# Mutating a minibinder against an Escherichia coli acetyltransferase

The target was an acetyltransferase from Escherichia coli.

Target sequence: MSGSAFAVTHHAFSSGAGRTADRNRSHWSTSKTPSYTKSVSWQHHRNGVKIGFATEIKNAVIEAEATIGPQCFIADSVVANQAYLGAQVRTSNHRLDEQPVSVRTPEGIIATGCDKLGCYIGQRSRLGVQVIILPGRIISPNTQLGPRVIVERNLPAGTYSLRQELIRTGD

Starting binder sequence: MSSSSSDDDDDARLALFELSREVLKKLGLSTETAMVLSNIAAKAAKRNPRKFKKLAKIVAKAAANPKPENADEFIAKLMAVARED

Modelled complex:
Amino acid sequence: MSGSAFAVTHHAFSSGAGRTADRNRSHWSTSKTPSYTKSVSWQHHRNGVKIGFATEIKNAVIEAEATIGPQCFIADSVVANQAYLGAQVRTSNHRLDEQPVSVRTPEGIIATGCDKLGCYIGQRSRLGVQVIILPGRIISPNTQLGPRVIVERNLPAGTYSLRQELIRTGD
Amino acid sequence: MSSSSSDDDDDARLALFELSREVLKKLGLSTETAMVLSNIAAKAAKRNPRKFKKLAKIVAKAAANPKPENADEFIAKLMAVARED
């Protein structure tokens, strides 16, 4: 079913900004919701981005063709091209010990100086429902995460899932 | 809503992010580092119009002639502006 960001927006493309998406006012229009939350919803209609109902995006860069499920919290993060986030994916942008966020990269550790910084979700990665990502973590491109994975360190490309054993009880 | 100041600010920050990321990649940095530094720049630019102007100038200059040997200098300038009070 459509109802997507490509629905018929005549504002197809932003020139210098590349894949900038403007926010749509209608579906983001919630009652007393602060204007900041409303402005984020429009950014995605111009670049093939889909954002699910009740998702909050704060200070985040969402690249073209990304799909973000409903009831997510994406803050201070980058969601790269064609990434797919299942429902209720949550980013944490603040360390509990209140230290500035550091990010481990191939070139070394970056002391960002930021009190709030979320994560980087690589292009074409697919995150299952209820994945949680700690501050400053990087998920490589082309990575699949099963449901409820808690990302506590950078994840190289691959497929990750939690092992589960269902125990049938009763009769 | 027309191109209000809020929408223009978001577009400008995204452009800064995208250009700085491409410059960093041309300077030989990993995709990961380019993303992180570009996000820091974009966040700093959102909080402070003076920082936005400084960062845009630094990034545009590097974009015009990206030379890998200038990577450390470019990163130092970018971070210095981002960390200003």

All structures and changes in binding described here were predicted by computer, and none was measured in the laboratory.

## The binder helices and the target loop around Pro106

The model predicted that E32K, L37K and R83A together greatly weakened the interface. In a different binding pose, binder Lys32 still lay against target Pro106 and Ile138 and added a hydrogen bond to Ser140. However, binder Lys37 brought a charge to the hydrophobic target Ile110, and binder Ala83 lost the arginine's hydrogen bond to the backbone of target Ala111. Any of the mutations could have contributed, and the starting design remained the parent sequence.

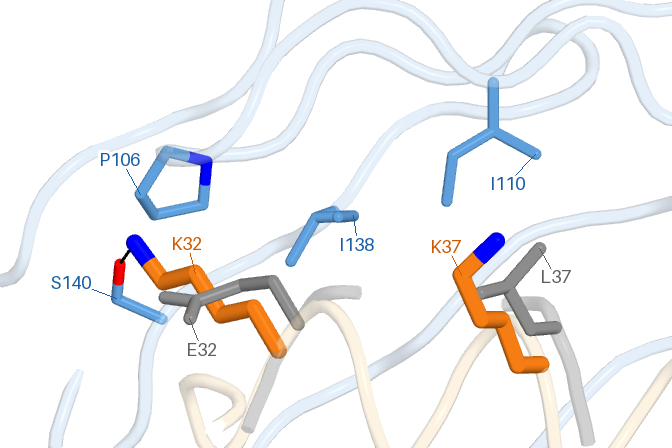
E32K and L37K near target Pro106, Ile110, Ile138 and Ser140, with old side chains in gray, new ones in orange and target residues in blue. Each close-up shows one of several predicted models, with close polar atoms joined by dashes; a bond that most other predictions lack is treated as absent in the text.

The D10E, F17L and T33V substitutions sharply reduced predicted affinity. Binder Phe17 had rested on target Val61 and Val78, while binder Thr33 had hydrogen-bonded to target Thr105 and Glu107. Valine resembles threonine in shape but lacks its hydroxyl, which suggested one cause. The mutant could not be placed reliably on the target, so its contacts were unknown.

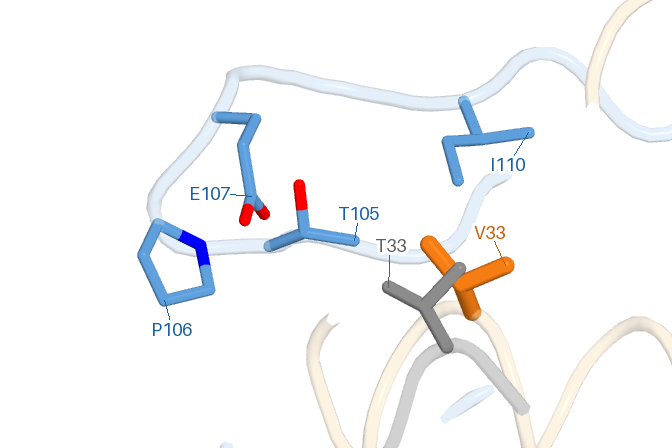
T33V with target Thr105, Pro106, Glu107 and Ile110.

Against the parent sequence, the mutant carrying D11Y, L14I, E32R and I40L lost heavily on computed affinity. Binder Glu32 had contacted target Pro106 and Ile138, and binder Ile40 had met target Thr112, whereas the other mutated residues had made little or no contact. Again no dependable binding mode emerged, leaving the loss unexplained.

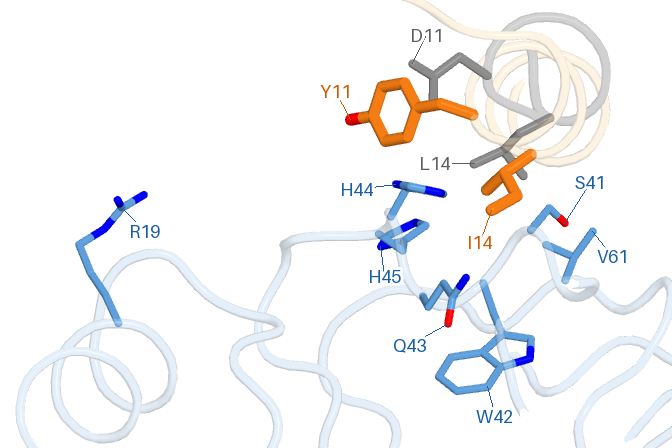
D11Y and L14I with target Trp42, Gln43, His44 and Val61.

## The target surface around Asn59, Asp76 and Val78

Grafting D7N, A15N, R21F and K46R onto the parent sequence left its modelled grip about the same. Binder Phe21 gave up the arginine's salt bridge to target Glu63, binder Arg46 kept the contact with target Asn59, and neither new asparagine engaged the target. The salt bridge thus seemed dispensable in this setting, unless another change compensated. The mutations were not retained.

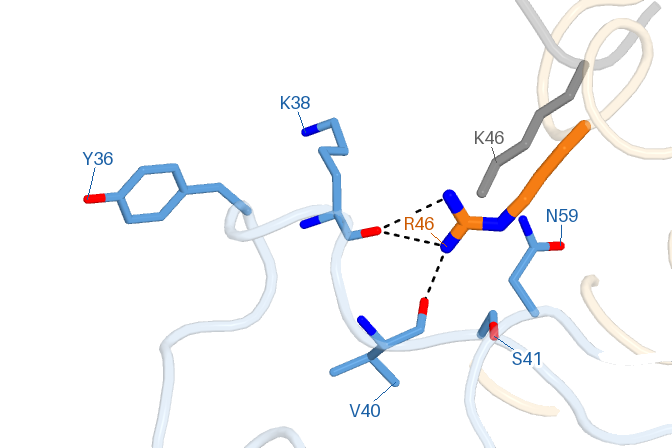
K46R with target Tyr36, Lys38, Val40 and Asn59.

In the D7N, D10K, E18D and K43D mutant, the binder's predicted hold was weaker. Binder Lys43 had formed a salt bridge with target Asp76 and a hydrogen bond to the backbone of target Lys116. The replacing aspartate bonded to target Asn59 but set a negative charge beside Asp76, whose backbone also lost its hydrogen bond from binder Asn39. These changes may have outweighed a new salt bridge between binder Asp18 and target Arg46.

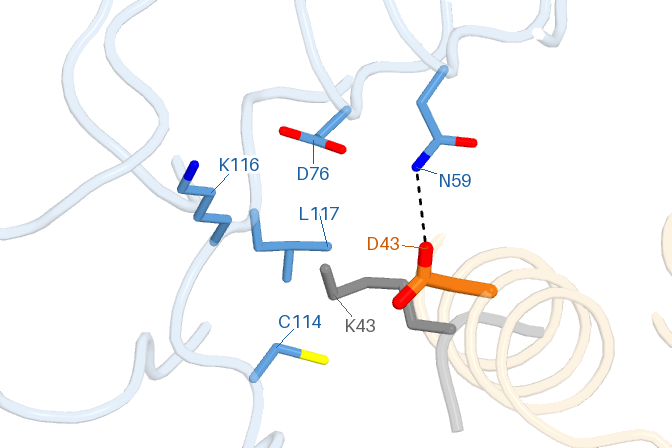
K43D with target Asn59, Asp76, Lys116 and Leu117.

According to the model, M35Q, N39D and K43T weakened the interface. Binder Gln35 and Asp39 both contacted target Tyr120, but neither kept the contact with Val78, and binder Thr43 had no stable partner. Unlike asparagine, a charged aspartate cannot donate a side-chain hydrogen bond, which may explain why position 39 released the backbone of target Asp76. The salt bridge to that residue disappeared as well.

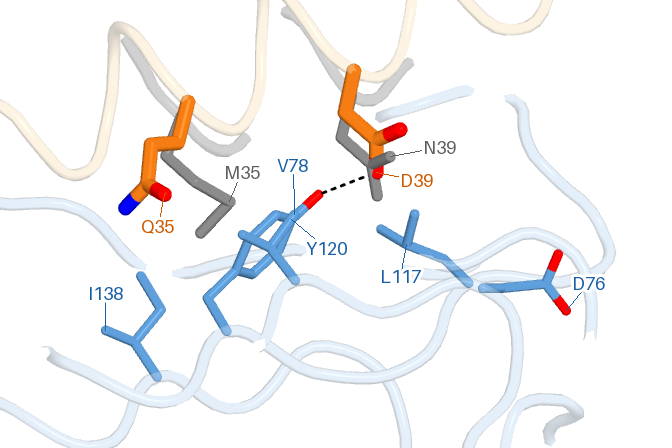
N39D and M35Q with target Asp76, Val78 and Tyr120.

The M1I, E18D, M35L and V36T substitutions lowered the expected affinity. Binder Thr36 stayed against target Val103 and Ile110, placing a hydroxyl on a hydrophobic surface, and binder positions 35 and 39 both lost contact with target Val78. Poorer nonpolar packing was a plausible cause, since binder Ile1 and Asp18 only grazed the target.

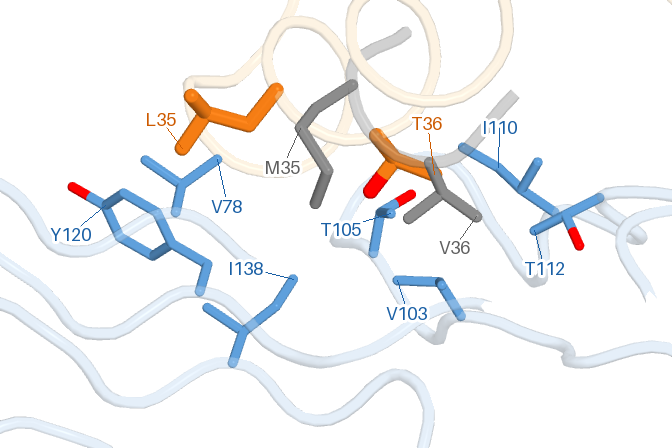
V36T and M35L with target Val78, Val103, Ile110 and Tyr120.

## Binder helix 1 and its target neighbours

Compared with the parent sequence, the D11E, A15E, E22S and K46R mutant won on predicted affinity. Binder Asp11 had lacked a stable partner, but in the shifted pose the longer Glu11 reached target Arg25 and Trp42. Binder Glu15 and Ser22 made no lasting contact, and binder Arg46 only brushed target Tyr36 and Asn59. The added reach may have helped, although it was not tested alone. This mutant became the parent sequence.

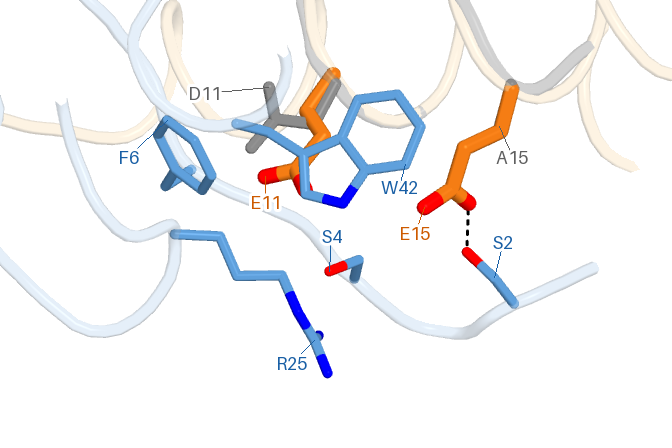
D11E and A15E near target Phe6, Arg25 and Trp42, with the old binder superimposed on the new pose.

Adding D7E, F17Y and R21K to the parent sequence improved its computed grip. Binder Tyr17 preserved the ring's contacts with target Val61 and Val78 and added a hydrogen bond to Glu63. Binder Lys21 formed a salt bridge with the same glutamate, which the parent's arginine had only skimmed, while binder Glu7 lightly touched target Lys38. Better pairing with target Glu63 probably contributed, even as binder Met35 left target Val78. All three mutations were carried into the new parent sequence.

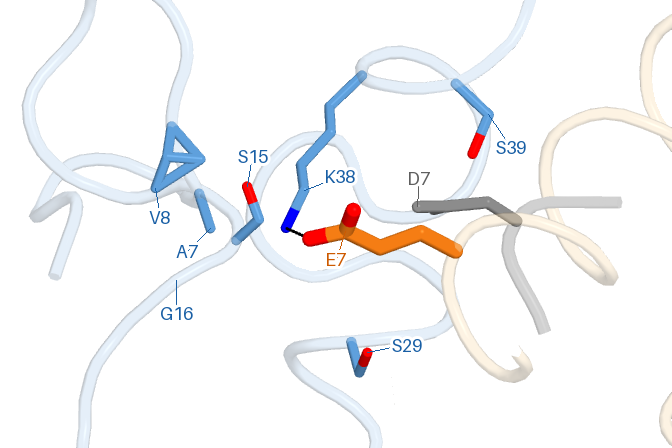
D7E with target Val8, Ser15, Lys38 and Ser39.

With E7Q, E11D, K43F and R47E, the binder's modelled hold was weaker. Binder Phe43 lay against target Asn59 and Cys114, but its ring could not replace the lysine's bonds to target Asp76 and Lys116. Hydrogen bonds from binder Arg13 to target Asn59 and from binder Asn39 to target Asp76 also vanished, as did light contacts at binder positions 7 and 11. The lost polar bonds offered the likeliest explanation.

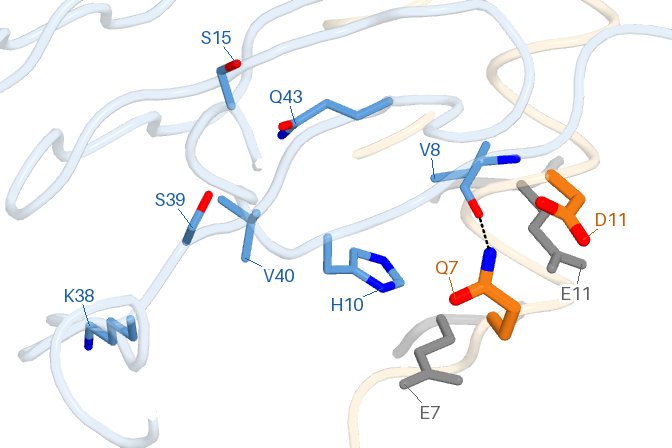
E7Q and E11D with target Lys38, Ser39, Val40 and Gln43.

The model indicated that E7Q, D10L, Y17H and K21N severely weakened the interface. Binder His17 retained only target Val61, and neither it nor binder Asn21 bonded to target Glu63. Binder Leu10 lost the aspartate's contact with target Tyr36, and binder Asn39 released target Asp76. Helix 1 appeared to have lost much of its support, though no single mutation could be blamed.

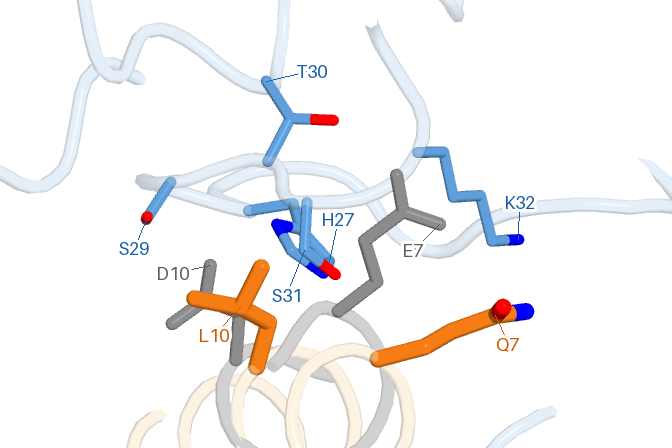
D10L and E7Q near target His27, Ser29, Thr30 and Lys32, with the old binder superimposed on the new pose.

## Binder helices 1 and 2 across the target face

The E11H, E32Y, N39D and A42V substitutions reduced predicted affinity. Binder Tyr32 gained contacts with target Ser140 and Pro141, while binder His11 and Val42 found no steady partners. Binder Asp39 kept target Val78 and Tyr120 but, as in the earlier N39D mutant, lost the hydrogen bond to the backbone of target Asp76. The recurrence suggested that a hydrogen bond donor mattered here.

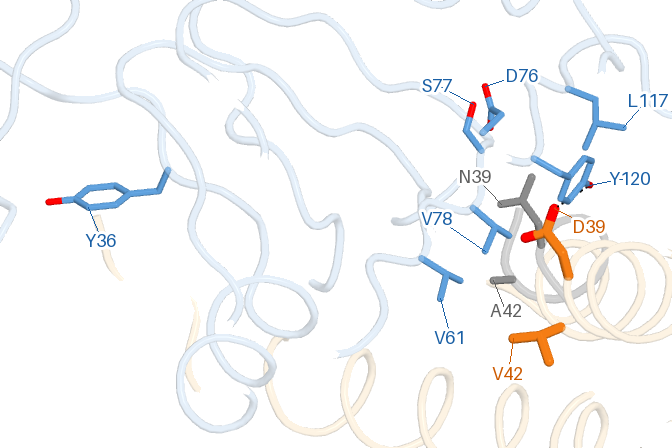
N39D and A42V with target Asp76, Val78 and Tyr120.

Set against the parent sequence, the T33S, K43Y and R83M mutant fell far behind on computed affinity. Binder Ser33 preserved the hydrogen bonds to target Thr105 and Glu107, making it the least likely cause. Binder Tyr43, like phenylalanine before it, contacted target Asn59 and Cys114 without bonding to Asp76 or Lys116. Binder Met83 lost the hydrogen bond to target Ala111, and nearby binder Met79 left target Thr112.

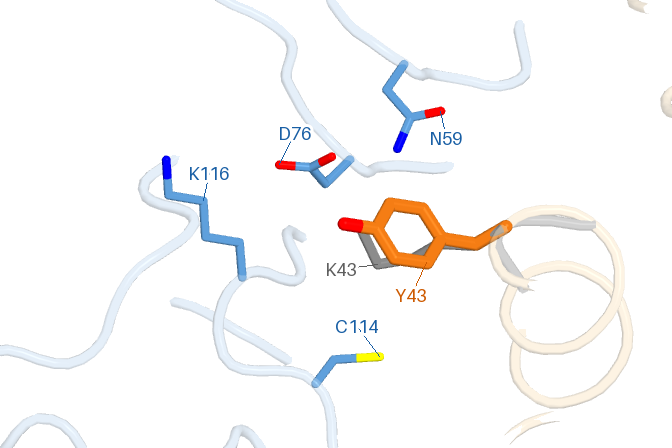
K43Y near target Asn59, Asp76, Cys114 and Lys116, with the old binder superimposed on the new pose.

Introducing L14A, K21F and I40V into the parent sequence loosened its predicted grip. Binder Ala14 no longer reached target Val40, although binder Val40 still met target Thr112. Target Glu63 lost both its salt bridge to binder position 21 and its hydrogen bond from binder Tyr17. Phenylalanine at position 21 had been tolerated earlier, so the cost may have come from the shortened side chains or from disturbing the newer tyrosine bond.

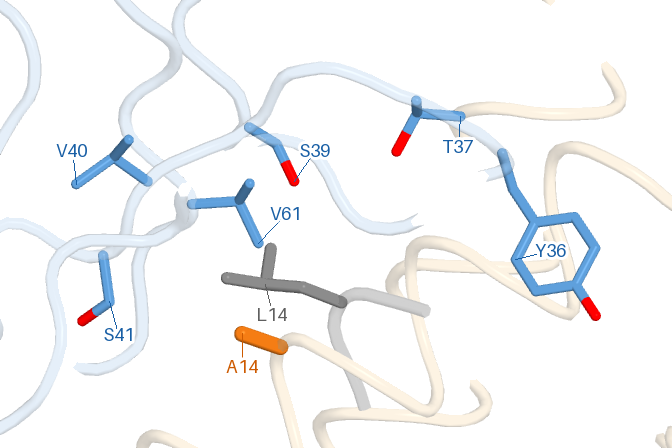
L14A with target Tyr36, Val40 and Val61.

In the M1L, D10L, V36Y and K43L mutant, the expected hold on the target was much weaker. The bulky binder Tyr36 left target Ile110 and reached Leu117 and Gly136, while binder Ser30 and Glu32 came away from target Pro106. Binder Leu43 touched target Asp76 but could not pair with its charge. Crowding and the missing salt bridge may have outweighed the new contacts of binder Leu10 with target Val40 and Trp42.

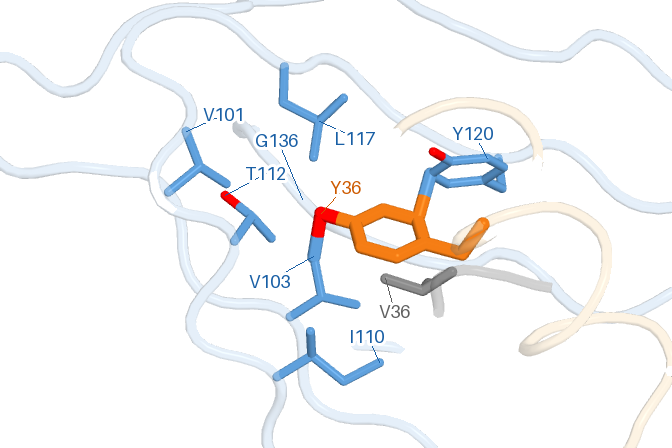
V36Y with target Val103, Ile110, Leu117, Tyr120 and Gly136.

In the model, Y17F, E32Y and K43I greatly weakened the interface. Binder Phe17 kept its nonpolar contacts but had no hydroxyl for target Glu63, and binder Ile43 rested against target Asp76 without the lysine's polar bonds. Binder Tyr32 again extended to target Ser140 and Pro141. Broader contact at that site apparently did not make up for the bonds lost elsewhere.

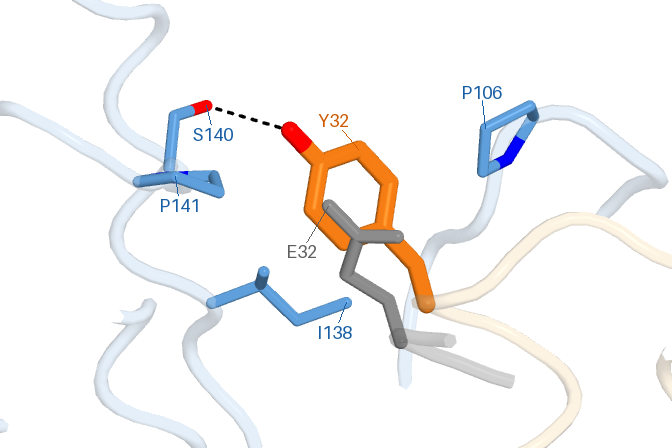
E32Y with target Pro106, Ile138, Ser140 and Pro141.

The S6E, E11F, L14Y and K21Q substitutions lowered computed affinity. Binder Tyr14 exchanged the leucine's contact with target Val40 for target Trp42, Gln43 and Arg46, and other binder residues also gathered against that tryptophan. Binder Glu6 and Phe11 made only glancing contacts. Meanwhile, binder Gln21 lost the salt bridge to target Glu63 and binder Asn39 released target Asp76, losses that may have exceeded the benefit of the new packing.

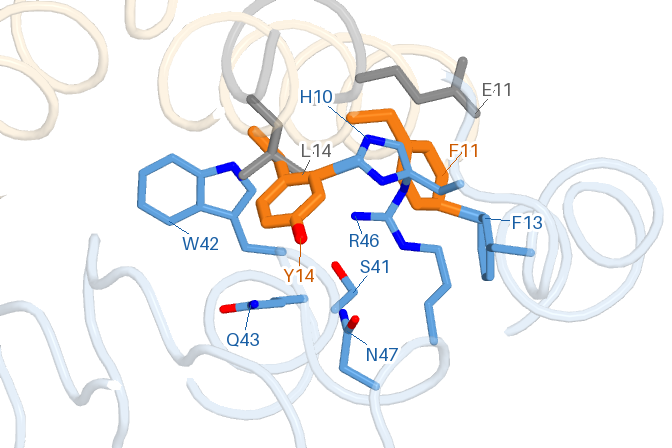
L14Y and E11F with target His10, Trp42, Gln43 and Arg46.

## The interface as a whole

The best design combined D11E, A15E, E22S and K46R with D7E, F17Y and R21K. It was predicted to bind better than the starting design, and its interface was modelled with confidence.

Final binder sequence: MSSSSSEDDDEARLELYELSKSVLKKLGLSTETAMVLSNIAAKAARRNPRKFKKLAKIVAKAAANPKPENADEFIAKLMAVARED

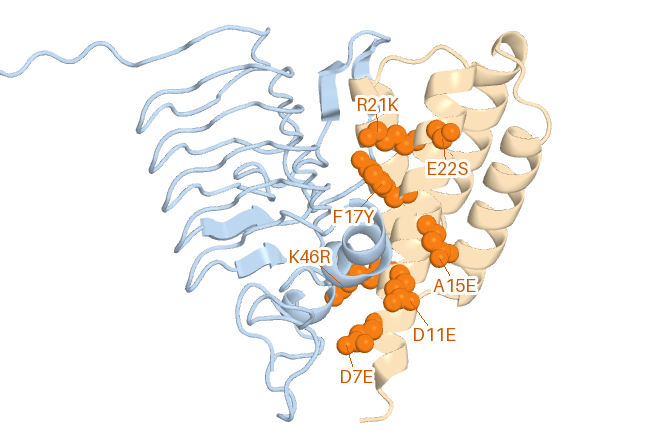
The final complex, with the target in pale blue, the binder in pale orange and side chains that differ from the start as orange spheres.

Because every mutant carried several mutations, the preferences of individual positions remained inferences. On binder helix 2, the predictions favored a lysine at position 43 to pair with target Asp76, and an asparagine at 39 to bond to that residue's backbone. They also favored a hydroxyl at 33 for target Thr105 and Glu107, and aliphatic side chains at 36, 37 and 40 over target Val103, Ile110 and Thr112. Binder Leu29, Ser30 and Glu32 covered the target loop at Pro106 and Glu107, while binder Met79 and Arg83 met target Thr112 and Ala111.

On binder helix 1, the predictions favored a tyrosine at 17, with its ring on target Val61 and Val78, and a lysine at 21 that shared target Glu63 with it. Binder Asp10, Arg13 and Leu14 supplied contacts with target Tyr36, Asn59 and Val40, respectively.

The changes to avoid, judged by the mutants with weaker predicted binding, were replacing binder Lys43, putting aspartate at 39, and putting a polar or bulky residue at 36. Extra aromatic contact at binder positions 14 or 32 did not rescue mutants that had lost bonds to target Glu63 or Asp76. Overall, the predictions favored a binder that kept polar partners for both acidic residues and compact hydrophobic packing beside them.